User: The target is a cupin domain-containing protein from Streptomyces.

Target sequence: MADAPRTGGAETPGAETPGGAAPGGPVPRLLCDAQRVAVEAPGPAGVLWCLAESGRQLDANVVRIPPEGRIDTHLEPDLDVLLYVVSGDGTVETEQGRQLLAEGGLLWLPRGSRRSVTAGPDGLAYLTVHRRRPGLQIKNRTGS

Starting nanobody, numbered sequentially along the chain: EVQLVESGGGLVQAGGSLRLSCVASGITEGLYYMAWYRQPPGNERDWVATITGGGTLYADSVKGRFTVSRDNAKNTLYLQMNSLEPEDTATYYCWDARHEIWGQGTLVTVSS

Here is the predicted structure of the unmutated complex.
């Protein structure tokens, strides 16, 4: 248990390859169990989990809508979004009509589309994935 | 270090309005996936409203009366509360899901 952070970024001398991963580098890992998050997270609704990895190029979020609740109609102008139903059921309404959402469903929400999401009688939890939103633009800076 | 500071609470008559602010520091990517909660005196903390990437979601008890919004240029999340009722009396907290951090709260008292 000596990975406490006094040594963040410390490297083992003699690593076999130049450019090998530093401590805290790009290591694949399990982030969460989304179904468990959907069940065990406190409270009836709202954002249950967010991807928070430093340097990430994607954002991912788990959201719960309470029974018969609704995320109001909105337009996302910049991001294509994948929405995966983790548990429960509901509907999505778009300009092209209404579609049913059920556990395991994967919904394509392209940028520029208007949509709303209504949970069924047992609520709805879903995962969204999209590219990371850009930060505030400050003249003479890149990223952040 | 991310910090959230709520303000704008106070005493208001039933039927009145207040706007709460939550100023975030240490967040540079904009205010997404954040929420307002409230804790009535002697009760547990209840969810009020959530703002996501583009959409909003409200508890039934506040739908139509409360509006959440964000101003990323000021790093501030707002809760506009209209048609206030005595049952809205509570300490209101801002929550940021990505950093899992709460503010310290601002008290709203609605007199009848």
């Amino acid at each position: 248990m000596a990975d406490a952070p006094r040594t963040g970024g410390a490297e083992t001398p003699g690593a076999e390859t130049p450019g090998g991963a530093a401590p805290g580098g790009p290591v694949p890992r399990l982030l969460c169990d989304a179904q468990r998050v959907a069940v065990e997270a406190p409270g009836p609704a709202g954002v249950l989990w967010c991807l928070a990895e430093s340097g990430r190029q994607l954002d991912a979020n788990v959201v719960r809508i309470p029974p018969e609740g609704r995320i109001d109609t909105h337009l996302e102008p910049d991001l294509d979004v994948l929405l995966y139903v983790v548990s429960g059921d509901g509907t999505v309404e778009t300009e092209q009509g209404r579609q049913l959402l059920a556990e395991g469903g994967l919904l394509w929400l392209p940028r520029g589309s208007r949509r709303s999401v209504t949970a069924g009688p047992d609520g709805l939890a879903y995962l969204t994935v999209h590219r990371r939103r850009p930060g505030l633009q400050i003249k003479n800076r890149t990223g952040s | 270090e991310v910090q959230l500071v709520e303000s704008g609470g106070g005493l208001v008559q039933a039927g009145g309005s207040l706007r709460l602010s939550c100023v975030a520091s240490g967040i540079t990517e904009g205010l997404y996936y954040m929420a307002w909660y409230r804790q009535p005196p002697g009760n547990e903390r209840d969810w009020v409203a959530t703002i996501t990437g583009g959409g909003t979601l409200y508890a039934d008890s506040v739908k139509g009366r409360f509006t959440v919004s964000r101003d990323n240029a000021k790093n501030t999340l707002y809760l506009q509360m209209n048609s206030l009722e005595p049952e809205d009396t509570a300490t209101y907290y801002c929550w940021d899901a990505r950093h899992e951090i709460w503010g310290q709260g601002t008290l709203v008292t609605v007199s009848s």

Advisor: All structures and binding outcomes here are computed predictions, with no experiments behind them.

User: The first step is G54V/G55A/H99N. The binder's two CDR2 glycines graze the target, Gly54 at His74 and Arg133, Gly55 at Ile71 and His74, while His99 in CDR3 makes no steady contact. Is this likely to strengthen binding?

Advisor: No, it probably weakens it greatly. No reliable binding pose emerges. The loop may need glycine's small size or flexibility, but the three mutations cannot be separated.

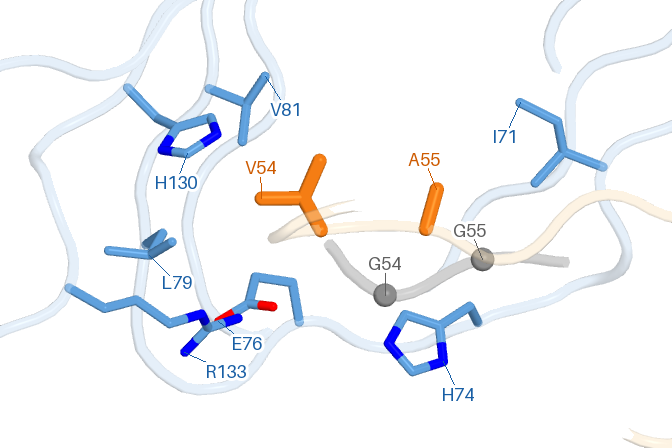
G54V/G55A near target Ile71, His74 and Arg133, with old side chains gray, new ones orange and target residues blue. These views use one predicted model apiece and draw its polar contacts as dashes; the text follows the consensus of the predictions, so the two can differ.

User: The binder's Glu100, in CDR3, has no consistent target contact. Is E100R tolerated without loss of affinity?

Advisor: Yes, and predicted affinity even improves, making this the running best. Arg100 brushes target Trp49, and the binder's Thr56 gains a hydrogen bond to target Asp72. Arginine can interact favorably with aromatic rings, but such light contact hardly explains the gain.

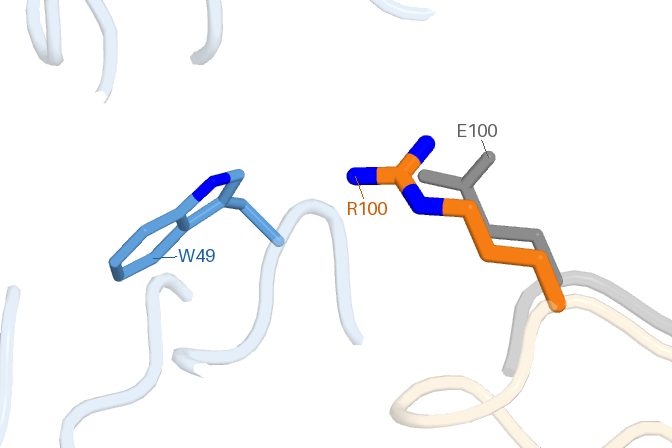
E100R with target Trp49.

User: In CDR1, Gly30 grazes target Leu136, Leu31 makes no steady contact, and Tyr33 rests against target Val47, Cys50, Asn61 and Val63, hydrogen-bonding to Asn61. How does G30S/L31I/Y33L look for binding?

Advisor: Poor; modelled binding deteriorates sharply. Ser30 skims target Pro134 and Gly135, Ile31 stays clear, and Leu33 loses Val63 and the hydrogen bond. The pose shifts, trading hydrogen bonds to target Leu136 and Asp72 for others to Asp59 and His74. Losing the tyrosine is a plausible cause, though it is not isolated here.

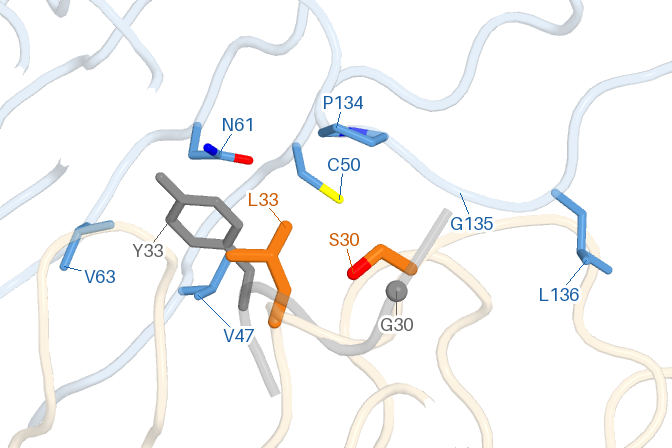
Y33L and G30S with target Val47, Cys50, Asn61 and Pro134.

User: The binder's Arg100 only brushes target Trp49. If we make R100Y, do we lose affinity?

Advisor: Yes, predicted affinity falls steeply, and the binder finds no convincing pose. Even the original glutamate allowed one, so missing positive charge cannot be the whole reason. The contacts leave this unexplained.

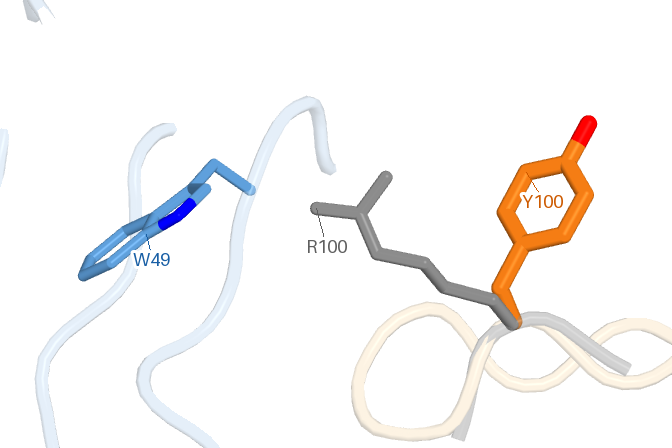
R100Y laid onto the earlier design's pose, with target Trp49.

User: Arg98 in CDR3 lies against target Cys50, Ala52 and the like-charged Arg56, hydrogen-bonds to the Leu51 backbone and forms a salt bridge with Asp59. What's the effect of R98S on binding?

Advisor: Negative, and strongly so in the prediction. Ser98 just grazes Cys50 and Ala52, and the pose shifts. Serine presumably lacks both the reach and the charge to anchor the loop there.

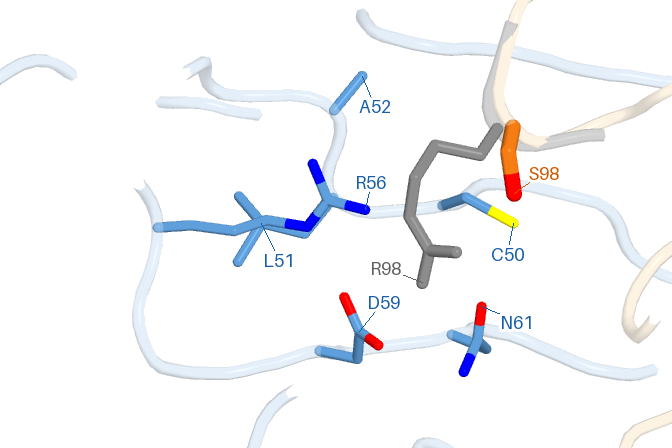
R98S with target Cys50, Leu51, Ala52, Arg56 and Asp59.

User: Is Y33V alone likely to strengthen binding? The binder's Tyr33 still covers target Val47, Cys50, Asn61 and Val63.

Advisor: No, it probably weakens it a great deal. Val33 reaches only Val47 and Cys50, and the binder adopts a different pose. This suggests the site needs a larger side chain that spans both the hydrophobic patch and its polar neighbors.

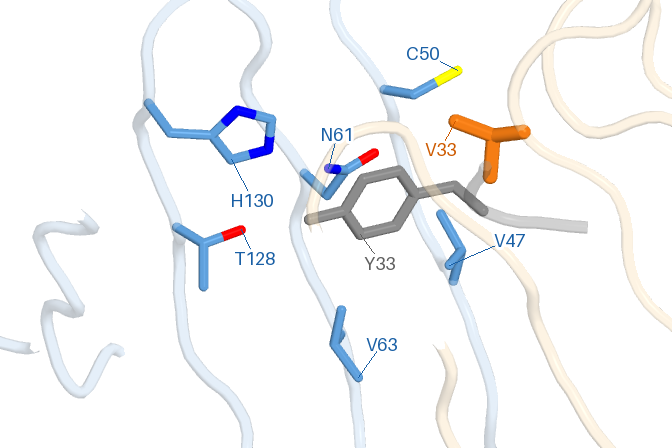
Y33V with target Val47, Cys50, Asn61 and Val63.

User: Tyr58 in CDR2 makes only glancing contact with target Asp72. Is Y58S tolerated without loss of affinity?

Advisor: Yes, with predicted affinity about unchanged, so the running best keeps tyrosine. Ser58 makes no steady contact, and the binder's Asn72 leaves target Leu136. The ring seems to contribute little.

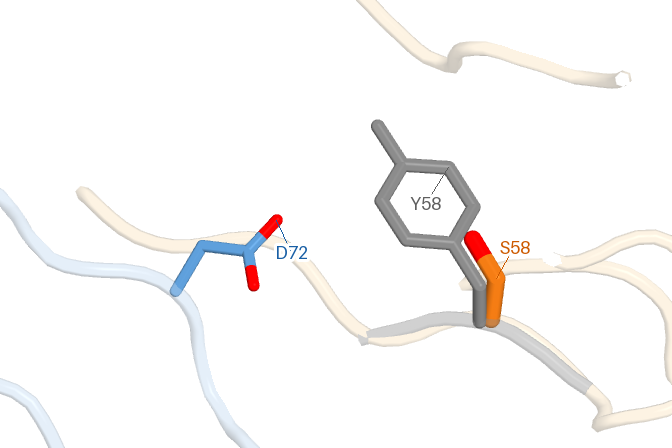
Y58S with target Asp72.

User: Thr52, also in CDR2, has no regular contact with the target. How does T52L look for binding?

Advisor: Promising: computed binding improves, and Leu52 joins Arg100 in the running best. It nestles against target Val63 and Ile71, probably filling hydrophobic space that threonine left open. The binder's Tyr33 also gains hydrogen bonds to target His130 and Arg133, while its Thr56 loses one to Asp72.

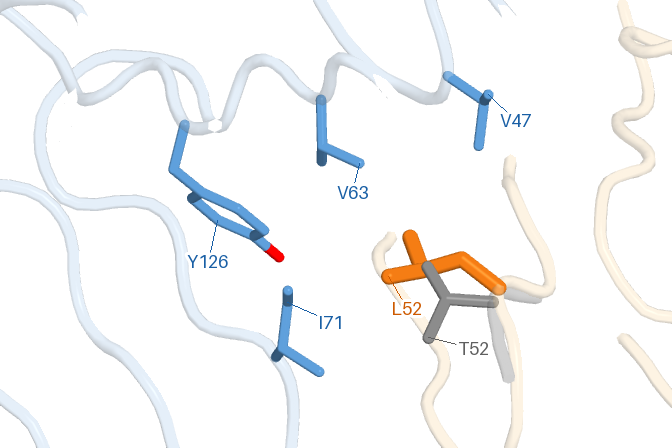
T52L with target Val47, Val63, Ile71 and Tyr126.

User: The binder's Gly55 lightly touches target Ile71 and His74. If we make G55N, do we lose affinity?

Advisor: Yes, predicted affinity falls heavily. Asn55 presses against both residues and hydrogen-bonds to His74. However, the binder's Leu52 loses target Ile71, and backbone hydrogen bonds from binder Gly54 to target Glu76 and binder Thr56 to target Asp72 disappear. The added side chain seems to disturb the loop, costing more than it contributes.

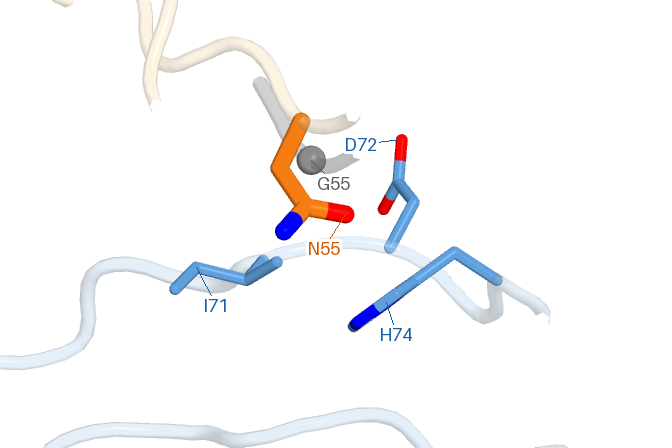
G55N with target Ile71, Asp72 and His74.

User: Tyr32 in CDR1 leans on target Arg133. What's the effect of Y32D on binding?

Advisor: Neutral, as modelled, so the running best stands. Asp32 forms a salt bridge with Arg133, but the binder's Tyr33 loses its hold on that residue, and the binder's Arg70 comes close to its like charge. These changes may cancel out.

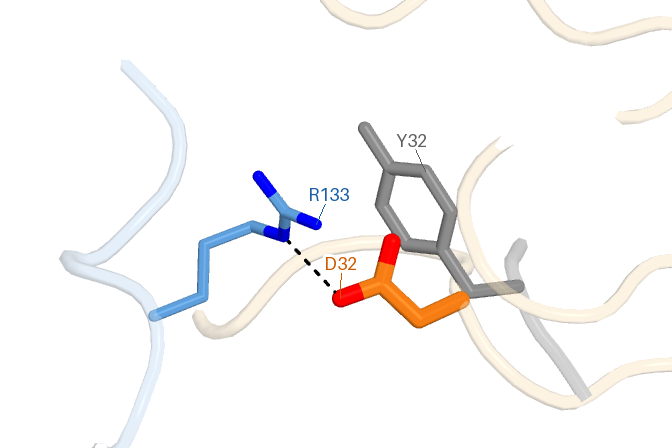
Y32D with target Arg133.

User: Is G55K likely to strengthen binding? The binder's glycine still just skims target Ile71 and His74.

Advisor: No, it probably weakens it severely, leaving no credible pose. Since neutral asparagine also fares badly, having a side chain here looks like the problem, more than its charge.

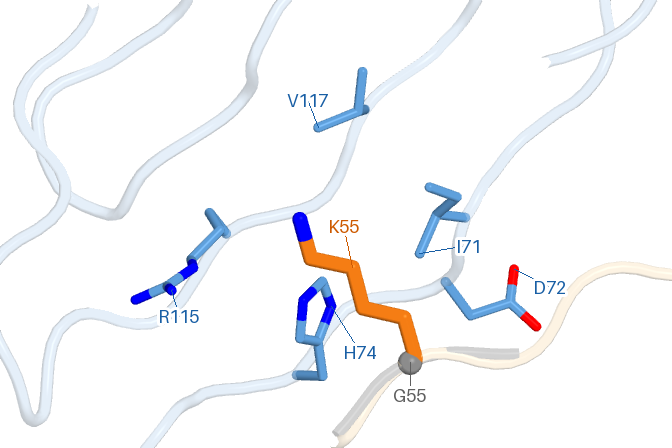
G55K laid onto the earlier design's pose, with target Ile71, Asp72, His74 and Arg115.

User: In CDR1, Glu29 forms salt bridges with target Arg56 and Arg132. In CDR2, Thr50 sits on target Gly46, and Leu57 on Ile65, Pro66, Arg70 and Ile71. Is E29D/T50Y/L57G tolerated without loss of affinity?

Advisor: No, much predicted affinity is lost. Asp29 keeps both salt bridges and Tyr50 hydrogen-bonds to the backbone of target Arg70, but Gly57 merely grazes that residue and the pose shifts. Removing leucine's broad packing is a likely cost, though the bulky tyrosine could also matter.

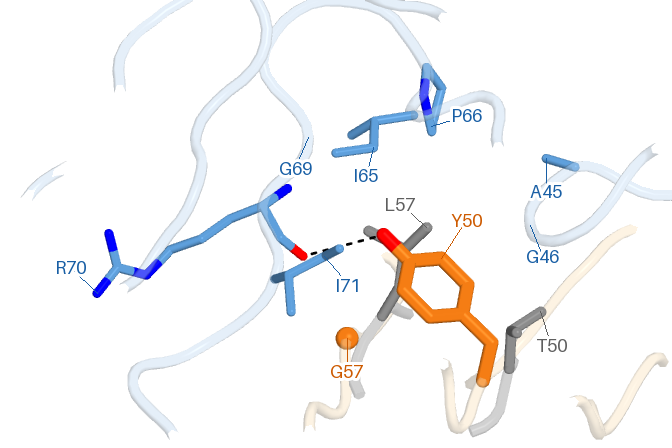
L57G and T50Y with target Gly46, Ile65, Pro66, Arg70 and Ile71.

User: The binder's Tyr33 now contacts target Val47, Cys50 and Asn61 and hydrogen-bonds to His130 and Arg133. Its Gly55 brushes target Ile71 and His74, and its Leu57 covers the patch around Pro66. How does Y33N/G55L/L57V look for binding?

Advisor: Poor; modelled binding deteriorates badly, with no dependable pose. Positions 33 and 55 are each sensitive on their own, so this says little about valine at 57.

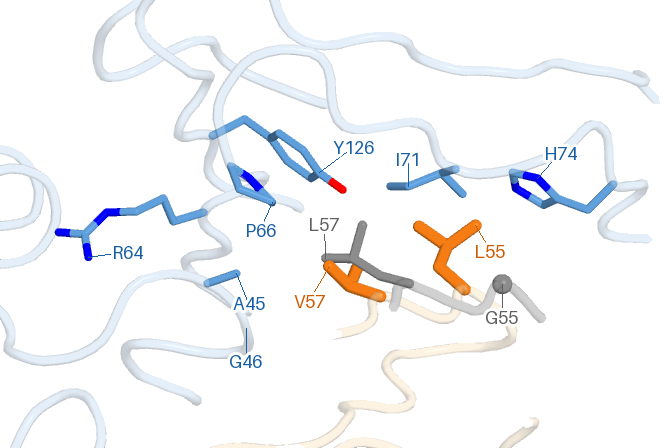
L57V and G55L with target Pro66, Ile71 and His74.

User: The binder's Tyr33 has those same contacts, Gly53 in CDR2 grazes target Glu76 and Arg133, and Arg100 now has no steady partner. If we make Y33F/G53P/R100T, do we lose affinity?

Advisor: Yes, predicted affinity falls drastically, and no trustworthy pose remains. Phenylalanine lacks the hydrogen-bonding hydroxyl, proline restricts the backbone, and position 100 has already proved sensitive. Any of them could be responsible.

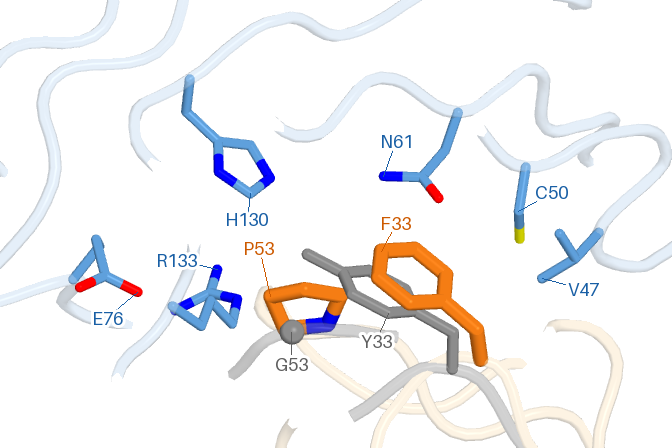
Y33F and G53P with target Val47, Glu76, His130 and Arg133.

User: The binder's Leu52 sits against target Val63 and Ile71, its Thr56 makes a backbone-to-backbone hydrogen bond with target Asp72, and Ala97 in CDR3 rests on target Val47. What's the effect of L52I/T56M/A97P on binding?

Advisor: Positive, by prediction, and all three enter the running best. Each new residue keeps those contacts, while the binder's Tyr33 settles against target His130 and leaves Cys50 and Arg133. Isoleucine may fit more snugly, or proline may stiffen CDR3, but the contacts single out no cause.

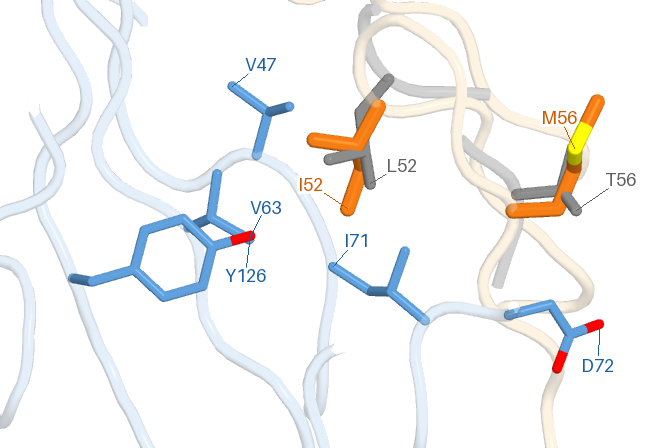
L52I and T56M with target Val63, Ile71 and Asp72.

User: The binder's Arg98 retains its packing, its hydrogen bond to target Leu51 and its salt bridge with Asp59. Is R98G likely to strengthen binding?

Advisor: No, it probably weakens it. Gly98 only skims target Cys50 and Ala52, and the binder's Glu29 loses its salt bridge with target Arg56. The drop is smaller than with serine, though in a different background, and again suggests that arginine's reach and charge matter.

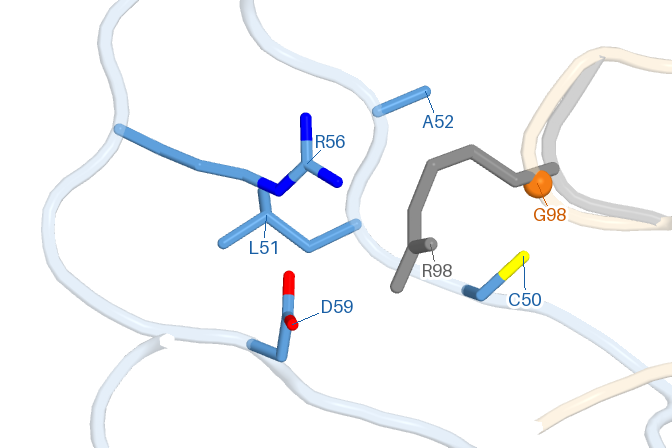
R98G with target Cys50, Leu51, Ala52, Arg56 and Asp59.

User: Thr28 in CDR1 grazes target Gly135 and Leu136, the binder's Gly55 brushes target Ile71 and His74, and its Met56 holds the backbone bond to target Asp72. Is T28Y/G55E/M56R tolerated without loss of affinity?

Advisor: No, the predicted loss is large. Tyr28 gains a backbone hydrogen bond to Leu136 and Glu55 presses on Ile71 and His74, but Arg56 loses the Asp72 bond, and the binder's Tyr33 leaves target Val47. Replacing Gly55 is again a suspect, without being isolated.

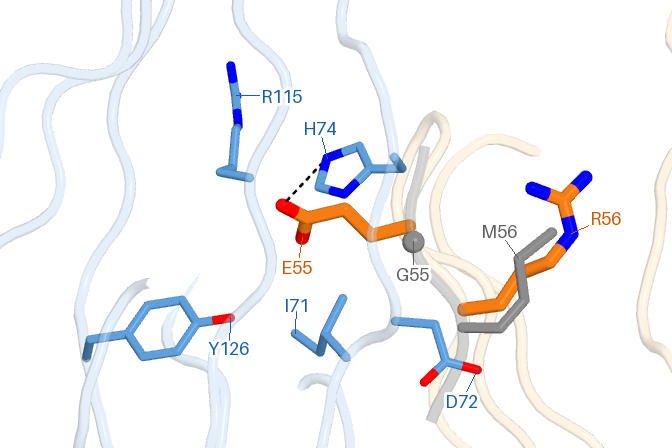
G55E and M56R with target Ile71, Asp72 and His74.

User: The binder's Ile52 contacts target Val63 and Ile71, while its Gly54 and Gly55 graze target His74, Gly55 also touching Ile71. How does I52E/G54P/G55R look for binding?

Advisor: Poor; computed binding is far worse. Glu52 hydrogen-bonds to target Tyr126 but leaves Ile71, Pro54 lies along target His74 to Glu76, and Arg55 approaches the like-charged target Arg115. The binder's Tyr33 and Leu57 both lose packing. A charge among valines and a crowded glycine loop probably both hurt.

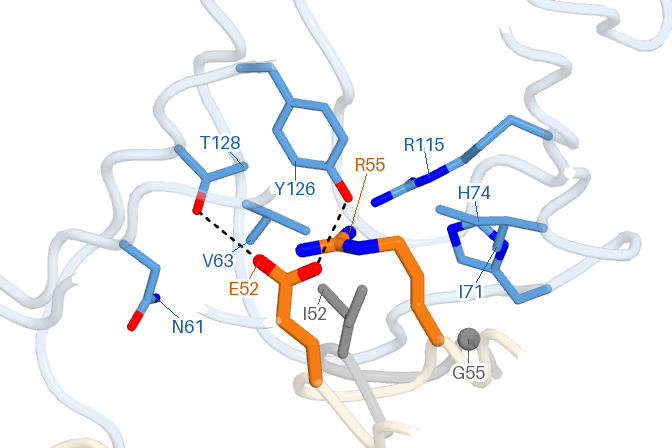
I52E and G55R with target Val63, Ile71, His74, Arg115 and Tyr126.

User: Which design is best overall, and what does this target want from a binder?

Advisor: The best carries T52I/T56M/A97P/E100R. Its interface is modelled with confidence, and its predicted binding is far better than the starting design's.

Final sequence: EVQLVESGGGLVQAGGSLRLSCVASGITEGLYYMAWYRQPPGNERDWVATIIGGGMLYADSVKGRFTVSRDNAKNTLYLQMNSLEPEDTATYYCWDPRHRIWGQGTLVTVSS

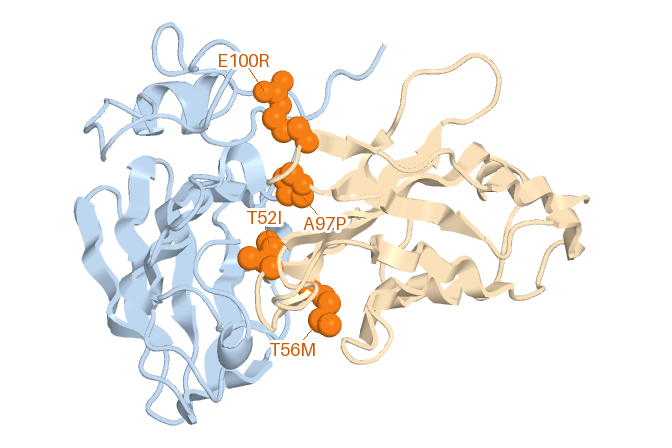
The final complex, with the target pale blue, the binder pale orange and side chains that differ from the start as orange spheres.

The predictions favor two anchors on the binder: Tyr33, spanning target Val47, Asn61 and His130, and Arg98, reaching target Asp59 and the Leu51 backbone. In CDR2 they favor leucine or isoleucine at 52 against target Val63 and Ile71, glycine at 55, and a backbone hydrogen bond from 56 to target Asp72. Arginine is preferred at binder position 100, for unclear reasons.

The binder's Leu57 covers the patch around target Pro66, its Glu29 pairs with target Arg56 and Arg132, and its Pro97 rests on target Val47, though none is varied alone. Binder positions 32 and 58 each accept the one substitution tried.

The predictions argue against shrinking either anchor, putting tyrosine at 100 or adding a side chain at 55 and, less certainly, against replacing Gly53 or Gly54 or placing a charge at 52. A new hydrogen bond or salt bridge seems to bring no benefit here when it displaces existing contacts.